# Shaping a nanobody against a VbhA domain antitoxin

The target is the antitoxin VbhA domain-containing protein of Corynebacterium auriscanis.

Target sequence: MLTDREVYRWLDGRIPASVDRTSALNDLDADEDEEAVMSLVAEAFEEGELSLEIVETLKREYPESGYPLESIEWYERQIIENSFEK

Starting nanobody, numbered sequentially along its chain: EVQLVESGGGLVQPGGSLRLSCAASGRTDGIIIMGWYRQAPGKGRELVAGIVVIFGSTGYADSVKGRFTISRDNAKNTLYLQMNSLRPEDTAVYYCAFLQGEDPYDVKDAEVYWGQGTLVTVSS

Backbone model:
Amino acid sequence: MLTDREVYRWLDGRIPASVDRTSALNDLDADEDEEAVMSLVAEAFEEGELSLEIVETLKREYPESGYPLESIEWYERQIIENSFEK
Amino acid sequence: EVQLVESGGGLVQPGGSLRLSCAASGRTDGIIIMGWYRQAPGKGRELVAGIVVIFGSTGYADSVKGRFTISRDNAKNTLYLQMNSLRPEDTAVYYCAFLQGEDPYDVKDAEVYWGQGTLVTVSS
Repeated sequence: MLTDREVYRWLDGRIPASVDRTSALNDLDADEDEEAVMSLVAEAFEEGELSLEIVETLKREYPESGYPLESIEWYERQIIENSFEK
Repeated sequence: EVQLVESGGGLVQPGGSLRLSCAASGRTDGIIIMGWYRQAPGKGRELVAGIVVIFGSTGYADSVKGRFTISRDNAKNTLYLQMNSLRPEDTAVYYCAFLQGEDPYDVKDAEVYWGQGTLVTVSS
């Protein structure tokens, strides 16, 4: 199981450079590594760059009930719902 | 294109159970997401449960978590919804929906196909 910083690095490598990292980098500077991951997830989602593959990986890395798994599951549901609204 | 037919709806008392089925026919390859939606009178259509096919992961609306189970039969392209501990607020028309496309990882270019719906009424 990866550390939060390792998860961030992995996620950063899968998200286009165009996605805003300002909030995530501020979180990293504050040693809030889990929040940095979730900030980048939020920005990727807002820009349509959060894939189901990324969501599945995040659920494996954060398997315990509660935050952040509940938020990750919420993003999965949003991706599913948005897919059916076209 | 895929064609979807739901069955299994009916009248049931609170606390009861029903099992919905969604039979898929026609073109059945390239299915990315399978889902159950419901629409109560005067309300919008809401996602109840979904399966992401390539990963087998499932998700549920908070209102049904722990009571409903989505599953599929891989060999028959049939989607199921097992509904237990039914409540009057579960009363709705239930629809199955499949997201189908050429790329199993890319939802953006996929097409949505809906069934005609099956009515579930939970009442004393």

All structures and effects on binding described here are computed predictions, not laboratory measurements.

## Gly50→Ser/Val107→Thr

With Gly50→Ser/Val107→Thr, predicted binding is far weaker than for the starting nanobody, which is retained. Originally, binder Gly50 in CDR2 has no steady partner, and Val107 in CDR3 only grazes target Leu52 and Ser83. The mutant cannot be placed reliably on the target, so contacts do not explain the loss.

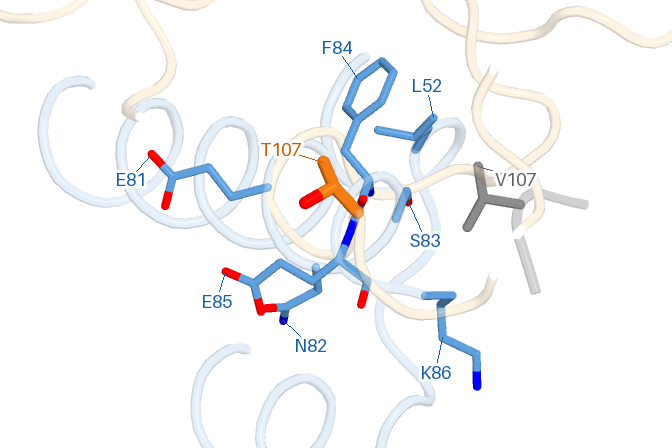
Val107→Thr overlaid on the earlier pose near target Leu52 and Ser83, with the old side chain gray, the new one orange and target residues blue. Each close-up shows one of several predicted models, with close polar atoms joined by dashes; the text follows the consensus of the predictions, so the two can differ.

## Val112→Ser

Val112→Ser scores about level with the start and is not kept. Serine lies against target Phe84 as valine did, and binder Asp62 gains a salt bridge to target Arg77. This CDR3 position seems to tolerate a small polar group.

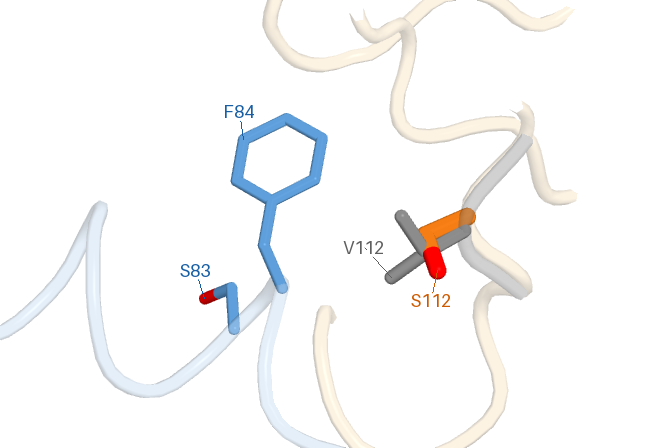
Val112→Ser beside target Ser83 and Phe84.

## Ile33→Leu/Phe55→Asn/Phe98→Tyr/Val107→Ile

Predicted affinity is lower for this combination than for the start. Binder Ile33 in CDR1 originally rests on target Ile80 and Phe84, and Phe55 in CDR2 covers target Leu52, Glu53 and Glu56; the other sites are marginal. Asparagine may sacrifice nonpolar cover, but no dependable pose emerges to confirm it.

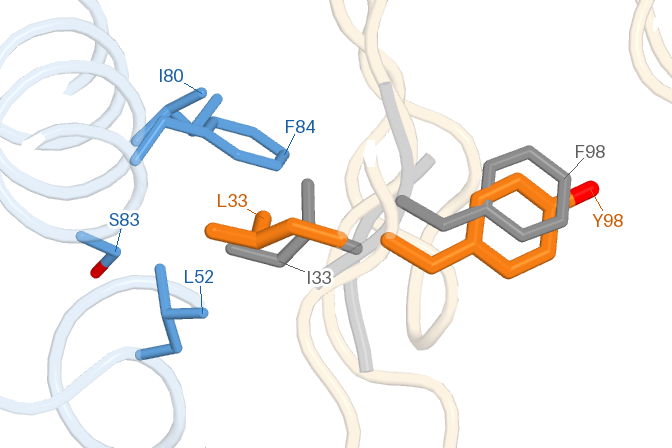
Ile33→Leu/Phe98→Tyr with target Leu52, Ile80, Ser83 and Phe84.

## Phe55→Trp/Lys108→Gly

Phe55→Trp/Lys108→Gly scores below the start, and its placement is uncertain. Tryptophan may be too bulky for the target helix bearing Leu52. Binder Lys108 only skims target Gly48, but a glycine there could loosen CDR3.

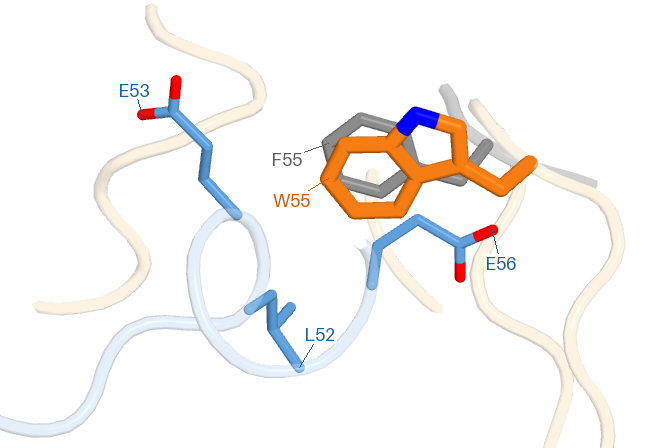
Phe55→Trp beside target Leu52, Glu53 and Glu56.

## Phe55→Arg/Phe98→Asp

By the score, Phe55→Arg/Phe98→Asp is inferior to the start. Arginine might seem a match for target Glu53 and Glu56, yet no convincing complex forms in the model. Both mutations replace rings with charges near hydrophobic target residues, Leu52 and Phe84 respectively, and either could be responsible.

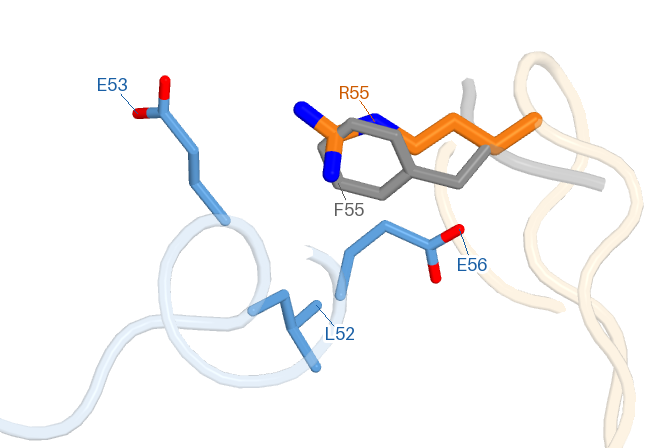
Phe55→Arg overlaid on the earlier pose, with target Leu52, Glu53 and Glu56.

## Val52→Leu/Phe55→Tyr/Ser57→Gln/Phe98→Trp

Predicted binding is weaker with these mutations, so the start remains the best design so far. There, binder Val52 meets target Leu52, and binder Ser57 hydrogen-bonds to target Glu76. Every replacement is larger, which suggests crowding, although the new arrangement is unresolved.

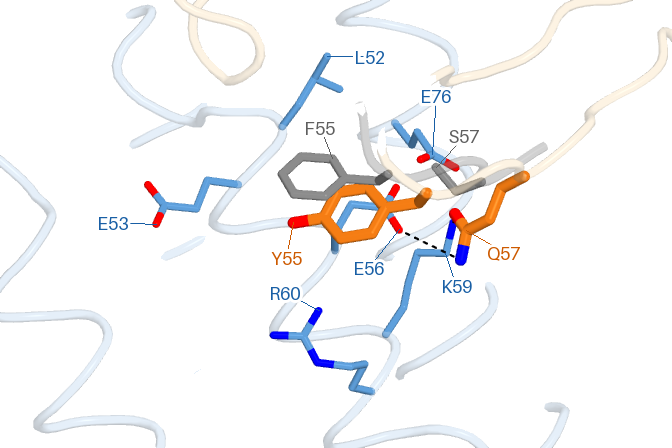
Phe55→Tyr/Ser57→Gln with target Leu52, Glu56, Lys59 and Glu76.

## Phe55→Met/Leu99→Ala/Val107→Thr/Lys108→Arg

The modelled interface improves with this set, which becomes the best design so far. On the binder, the flexible, nonpolar Met55 keeps contact with target Leu52 and Glu56 and trades Glu53 for Val55. Ala99 largely withdraws from target Ser83 and Phe84, while Thr107 settles against that serine. Arg108 forms a salt bridge with target Glu49 that lysine did not make.

Elsewhere, binder Val52 reaches target Ile80, and binder Tyr105 lies against target Leu52 and hydrogen-bonds to Glu56. A smaller residue at 99 may let CDR3 reseat, but no mutation can be credited alone. Val107→Thr has now appeared in both a losing and a winning combination.

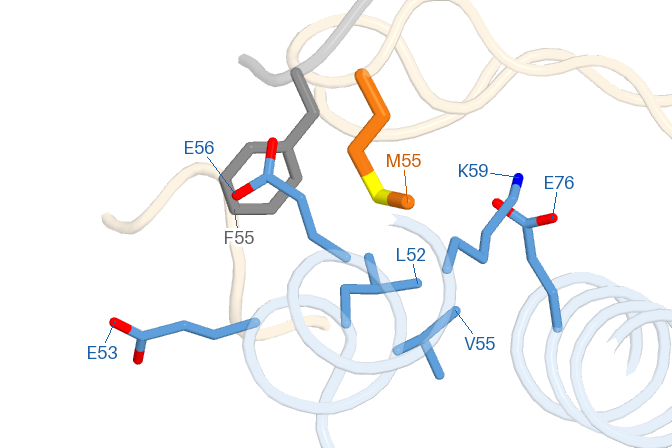
Phe55→Met among target Leu52, Glu53, Val55 and Glu56.

## Gly50→Ser/Ala110→Ser

Predicted affinity is higher after Gly50→Ser/Ala110→Ser, and both are carried forward. Ser50 fits against target Ile80, which glycine hardly reached. Ser110 turns a glancing contact with target Lys86 into side-chain and backbone hydrogen bonds, chemistry suited to the target's polar tail.

In the binder framework, Tyr37 gains packing and a hydrogen bond with target Glu85, Leu47 meets target Arg77, and Lys65 is no longer close to that like charge. These gains apparently outweigh the loss of the Arg108 salt bridge and of binder Met55's contact with target Val55.

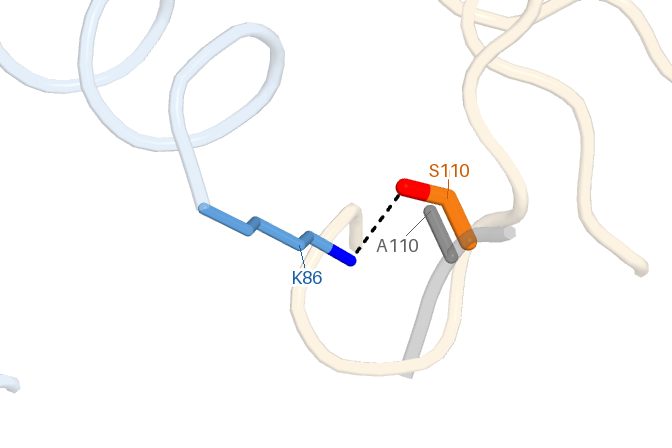
Ala110→Ser beside target Lys86.

## Val52→Tyr/Ser57→Pro/Phe98→Tyr/Asp109→Phe

This design scores far below the best so far and has no trustworthy pose. Proline removes the hydroxyl of binder Ser57, now hydrogen-bonded to target Glu56, and Tyr52 may overfill valine's place against target Leu52. Binder Phe98 and Asp109 had only faint contacts, though indirect effects are possible.

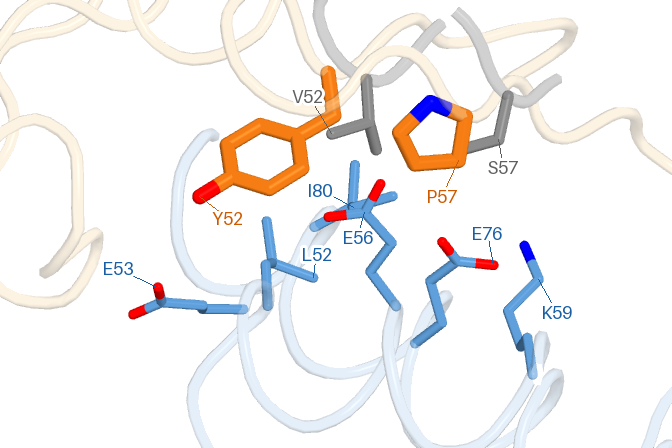
Val52→Tyr/Ser57→Pro with target Leu52, Glu56, Glu76 and Ile80.

## Ile33→Val/Gly35→Leu

The modelled interface deteriorates sharply with Ile33→Val/Gly35→Leu. The shorter Val33 keeps target Phe84 but loses Leu52 and Ile80. Leu35 presses on the same ring, which glycine scarcely touched, while binder Tyr37 parts from target Glu85 and binder Ser50 from target Ile80. The leucine may act as a wedge.

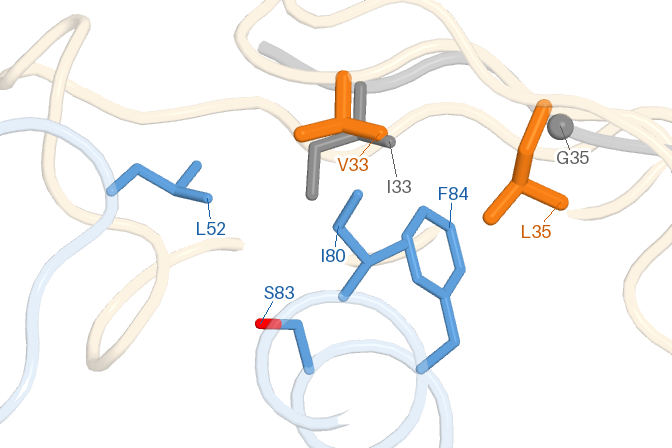
Ile33→Val/Gly35→Leu with target Leu52, Ile80 and Phe84.

## Ser50→Met

Ser50→Met makes predicted binding far weaker. Methionine still contacts target Ile80, and binder Arg108 regains its salt bridge to target Glu49, but binder Tyr37 and Trp114 lose their packing on target Glu85 and Phe84, respectively. The longer side chain probably holds the target away from the framework.

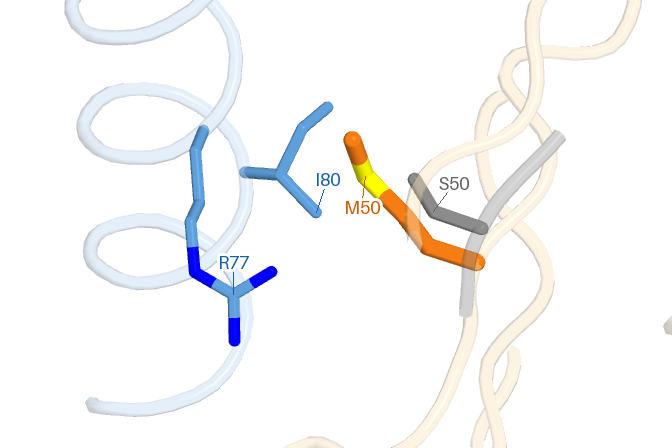
Ser50→Met beside target Arg77 and Ile80.

## Met34→Ile/Ser57→Tyr/Ala97→Ile/Thr107→Gln

This combination is far inferior by the score, and its docking is unsettled. Binder Met34 is peripheral, but the other mutations enlarge small, engaged residues: Ser57 bonds to target Glu56, Ala97 abuts target Phe84, and Thr107 hydrogen-bonds to target Ser83 and Lys86. Added bulk could disturb any of these.

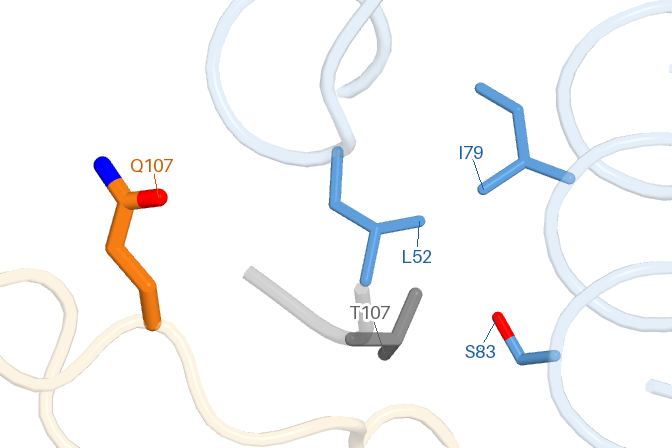
Thr107→Gln overlaid on the earlier pose, with target Leu52, Ile79 and Ser83.

## Ser50→Gly

Predicted affinity is lower with the reversion Ser50→Gly, so serine stays. Glycine loses target Ile80, binder Tyr37 releases target Glu85, and binder Leu47 leaves target Arg77, which binder Lys65 approaches again. This isolates a contribution from serine, whose size appears to fit here better than that of glycine or methionine.

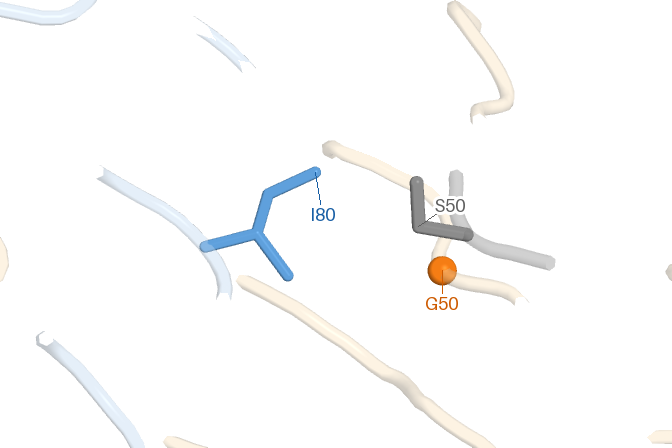
Ser50→Gly beside target Ile80.

## Ile33→Val/Val52→Leu/Phe98→Leu/Arg108→Phe

With these mutations the modelled interface deteriorates. Target Leu52 loses contact with binder positions 33 and 52 and with binder Tyr105, as the new leucine at 52 turns to target Glu56 and Ile80. Leu98 stays marginal, and Phe108 preserves a backbone hydrogen bond to target Lys86. Uncovering the target's Leu52 is a plausible cause.

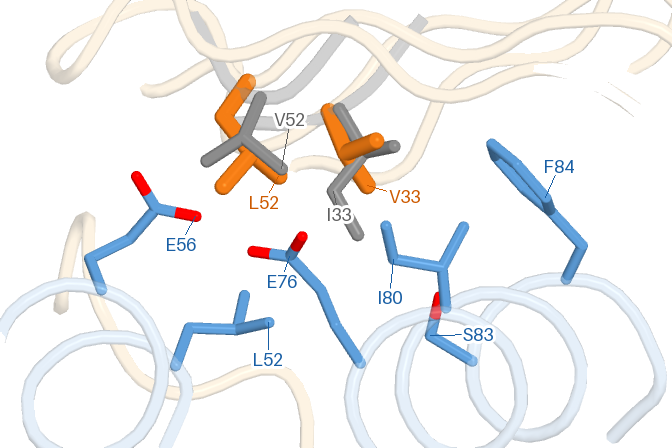
Ile33→Val/Val52→Leu with target Leu52, Glu56, Ile80 and Phe84.

## Ile33→Tyr/Asp109→Tyr

Ile33→Tyr/Asp109→Tyr scores far below the best design so far. Binder Ile33 nestles among target Leu52, Ile80 and Phe84, where tyrosine may not fit, whereas Asp109 merely brushes target Lys86. Without a reliable mutant pose, this explanation is tentative.

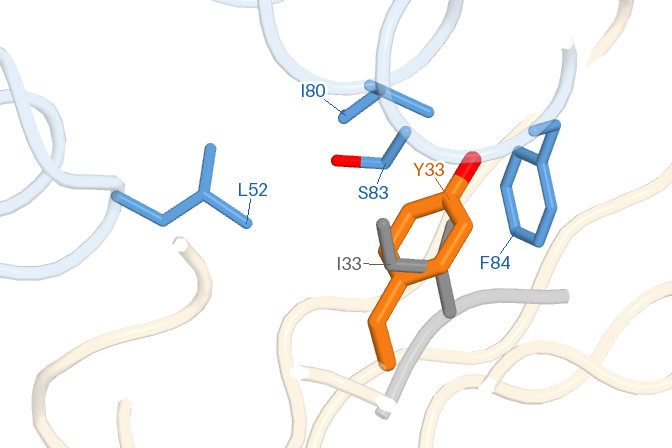
Ile33→Tyr among target Leu52, Ile80, Ser83 and Phe84.

## Gly35→Asn

Predicted binding is weaker with Gly35→Asn. Asparagine gains packing on target Phe84, but binder Tyr37 loses target Glu85 and binder Ser110 loses part of its hydrogen bonding to target Lys86. As with leucine earlier, a side chain here seems to occupy room that the target's ring needs.

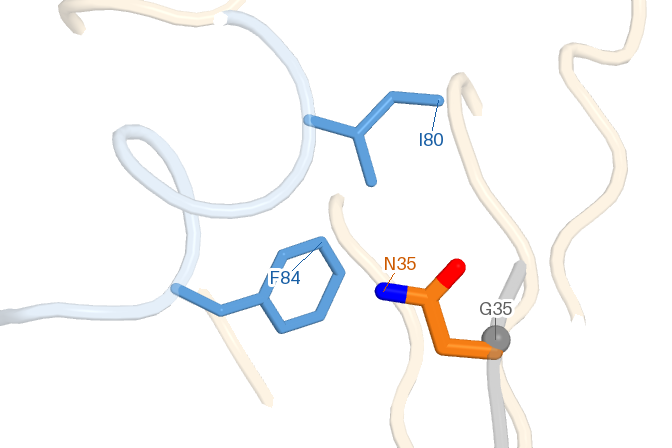
Gly35→Asn beside target Ile80 and Phe84.

## Gly56→Asn

Gly56→Asn is superior by the score and is kept. Neither residue at this CDR2 position touches the target steadily, so contacts do not explain the gain. Asparagine might steady the turn between binder Met55 and Ser57.

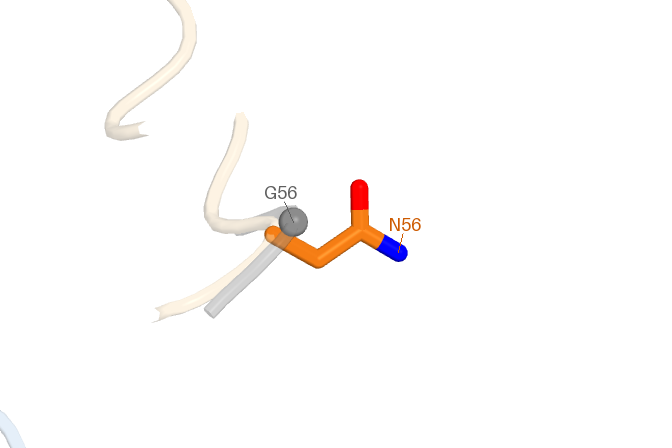
Gly56→Asn, with no target residue near enough to draw.

## Val52→Phe/Ala99→Glu

Predicted affinity is far lower for Val52→Phe/Ala99→Glu, which finds no well-defined position and is discarded. Beforehand, binder Val52 touches target Leu52 and Ile80, and binder Ala99 lies against target Phe84. A large ring may crowd the first site, and a carboxylate would be costly to bury at the second.

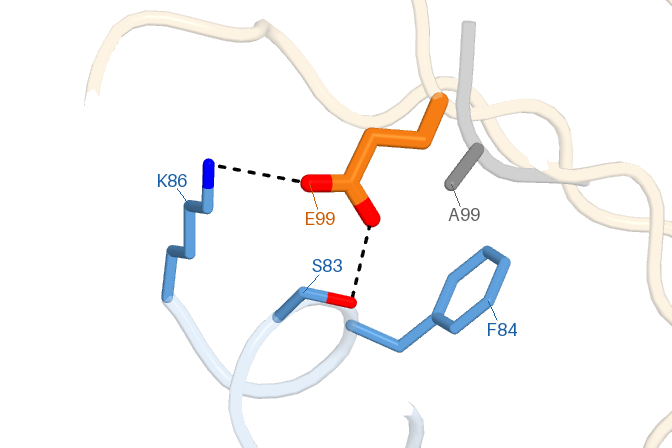
Ala99→Glu with target Ser83, Phe84 and Lys86.

## The resulting nanobody

The best design overall carries Gly50→Ser/Phe55→Met/Gly56→Asn/Leu99→Ala/Val107→Thr/Lys108→Arg/Ala110→Ser. Its predicted binding is far stronger than that of the start, and its interface is modelled with confidence.

Final sequence: EVQLVESGGGLVQPGGSLRLSCAASGRTDGIIIMGWYRQAPGKGRELVASIVVIMNSTGYADSVKGRFTISRDNAKNTLYLQMNSLRPEDTAVYYCAFAQGEDPYDTRDSEVYWGQGTLVTVSS

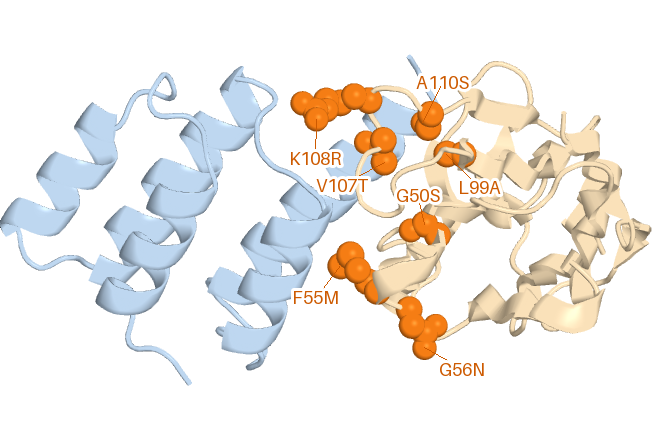
The whole final complex, with the target pale blue, the binder pale orange and side chains that differ from the start as orange spheres.

## What this target wants from a binder

The predictions favor a roomy, mostly nonpolar cradle for target Phe84, built from binder Ile33, Tyr37, Ala97, Ala99, Val112 and Trp114, with Gly35 leaving space. Target Ile80 and Leu52 are best covered by closely fitted binder residues: aliphatic Ile33, Leu47 and Val52, small Ser50, flexible Met55 and aromatic Tyr105.

Around this core, the predictions favor hydrogen bonds. Binder Ser57 engages target Lys59 and Glu76, binder Tyr105 engages target Glu56, and binder Tyr37, Thr107, Arg108 and Ser110 hold the target's end at Ser83, Glu85 and Lys86, partly through backbone bonds. Asparagine is preferred at binder position 56, for reasons that remain unclear.

The clearest things to avoid in the binder are a sizeable side chain at 35 and either methionine or glycine at 50. Large rings at 33 or 52 and charge at 99 also look unfavorable, though they appear only in combinations. An added contact or salt bridge offers little predicted benefit when it displaces the packing around target Phe84 and Glu85.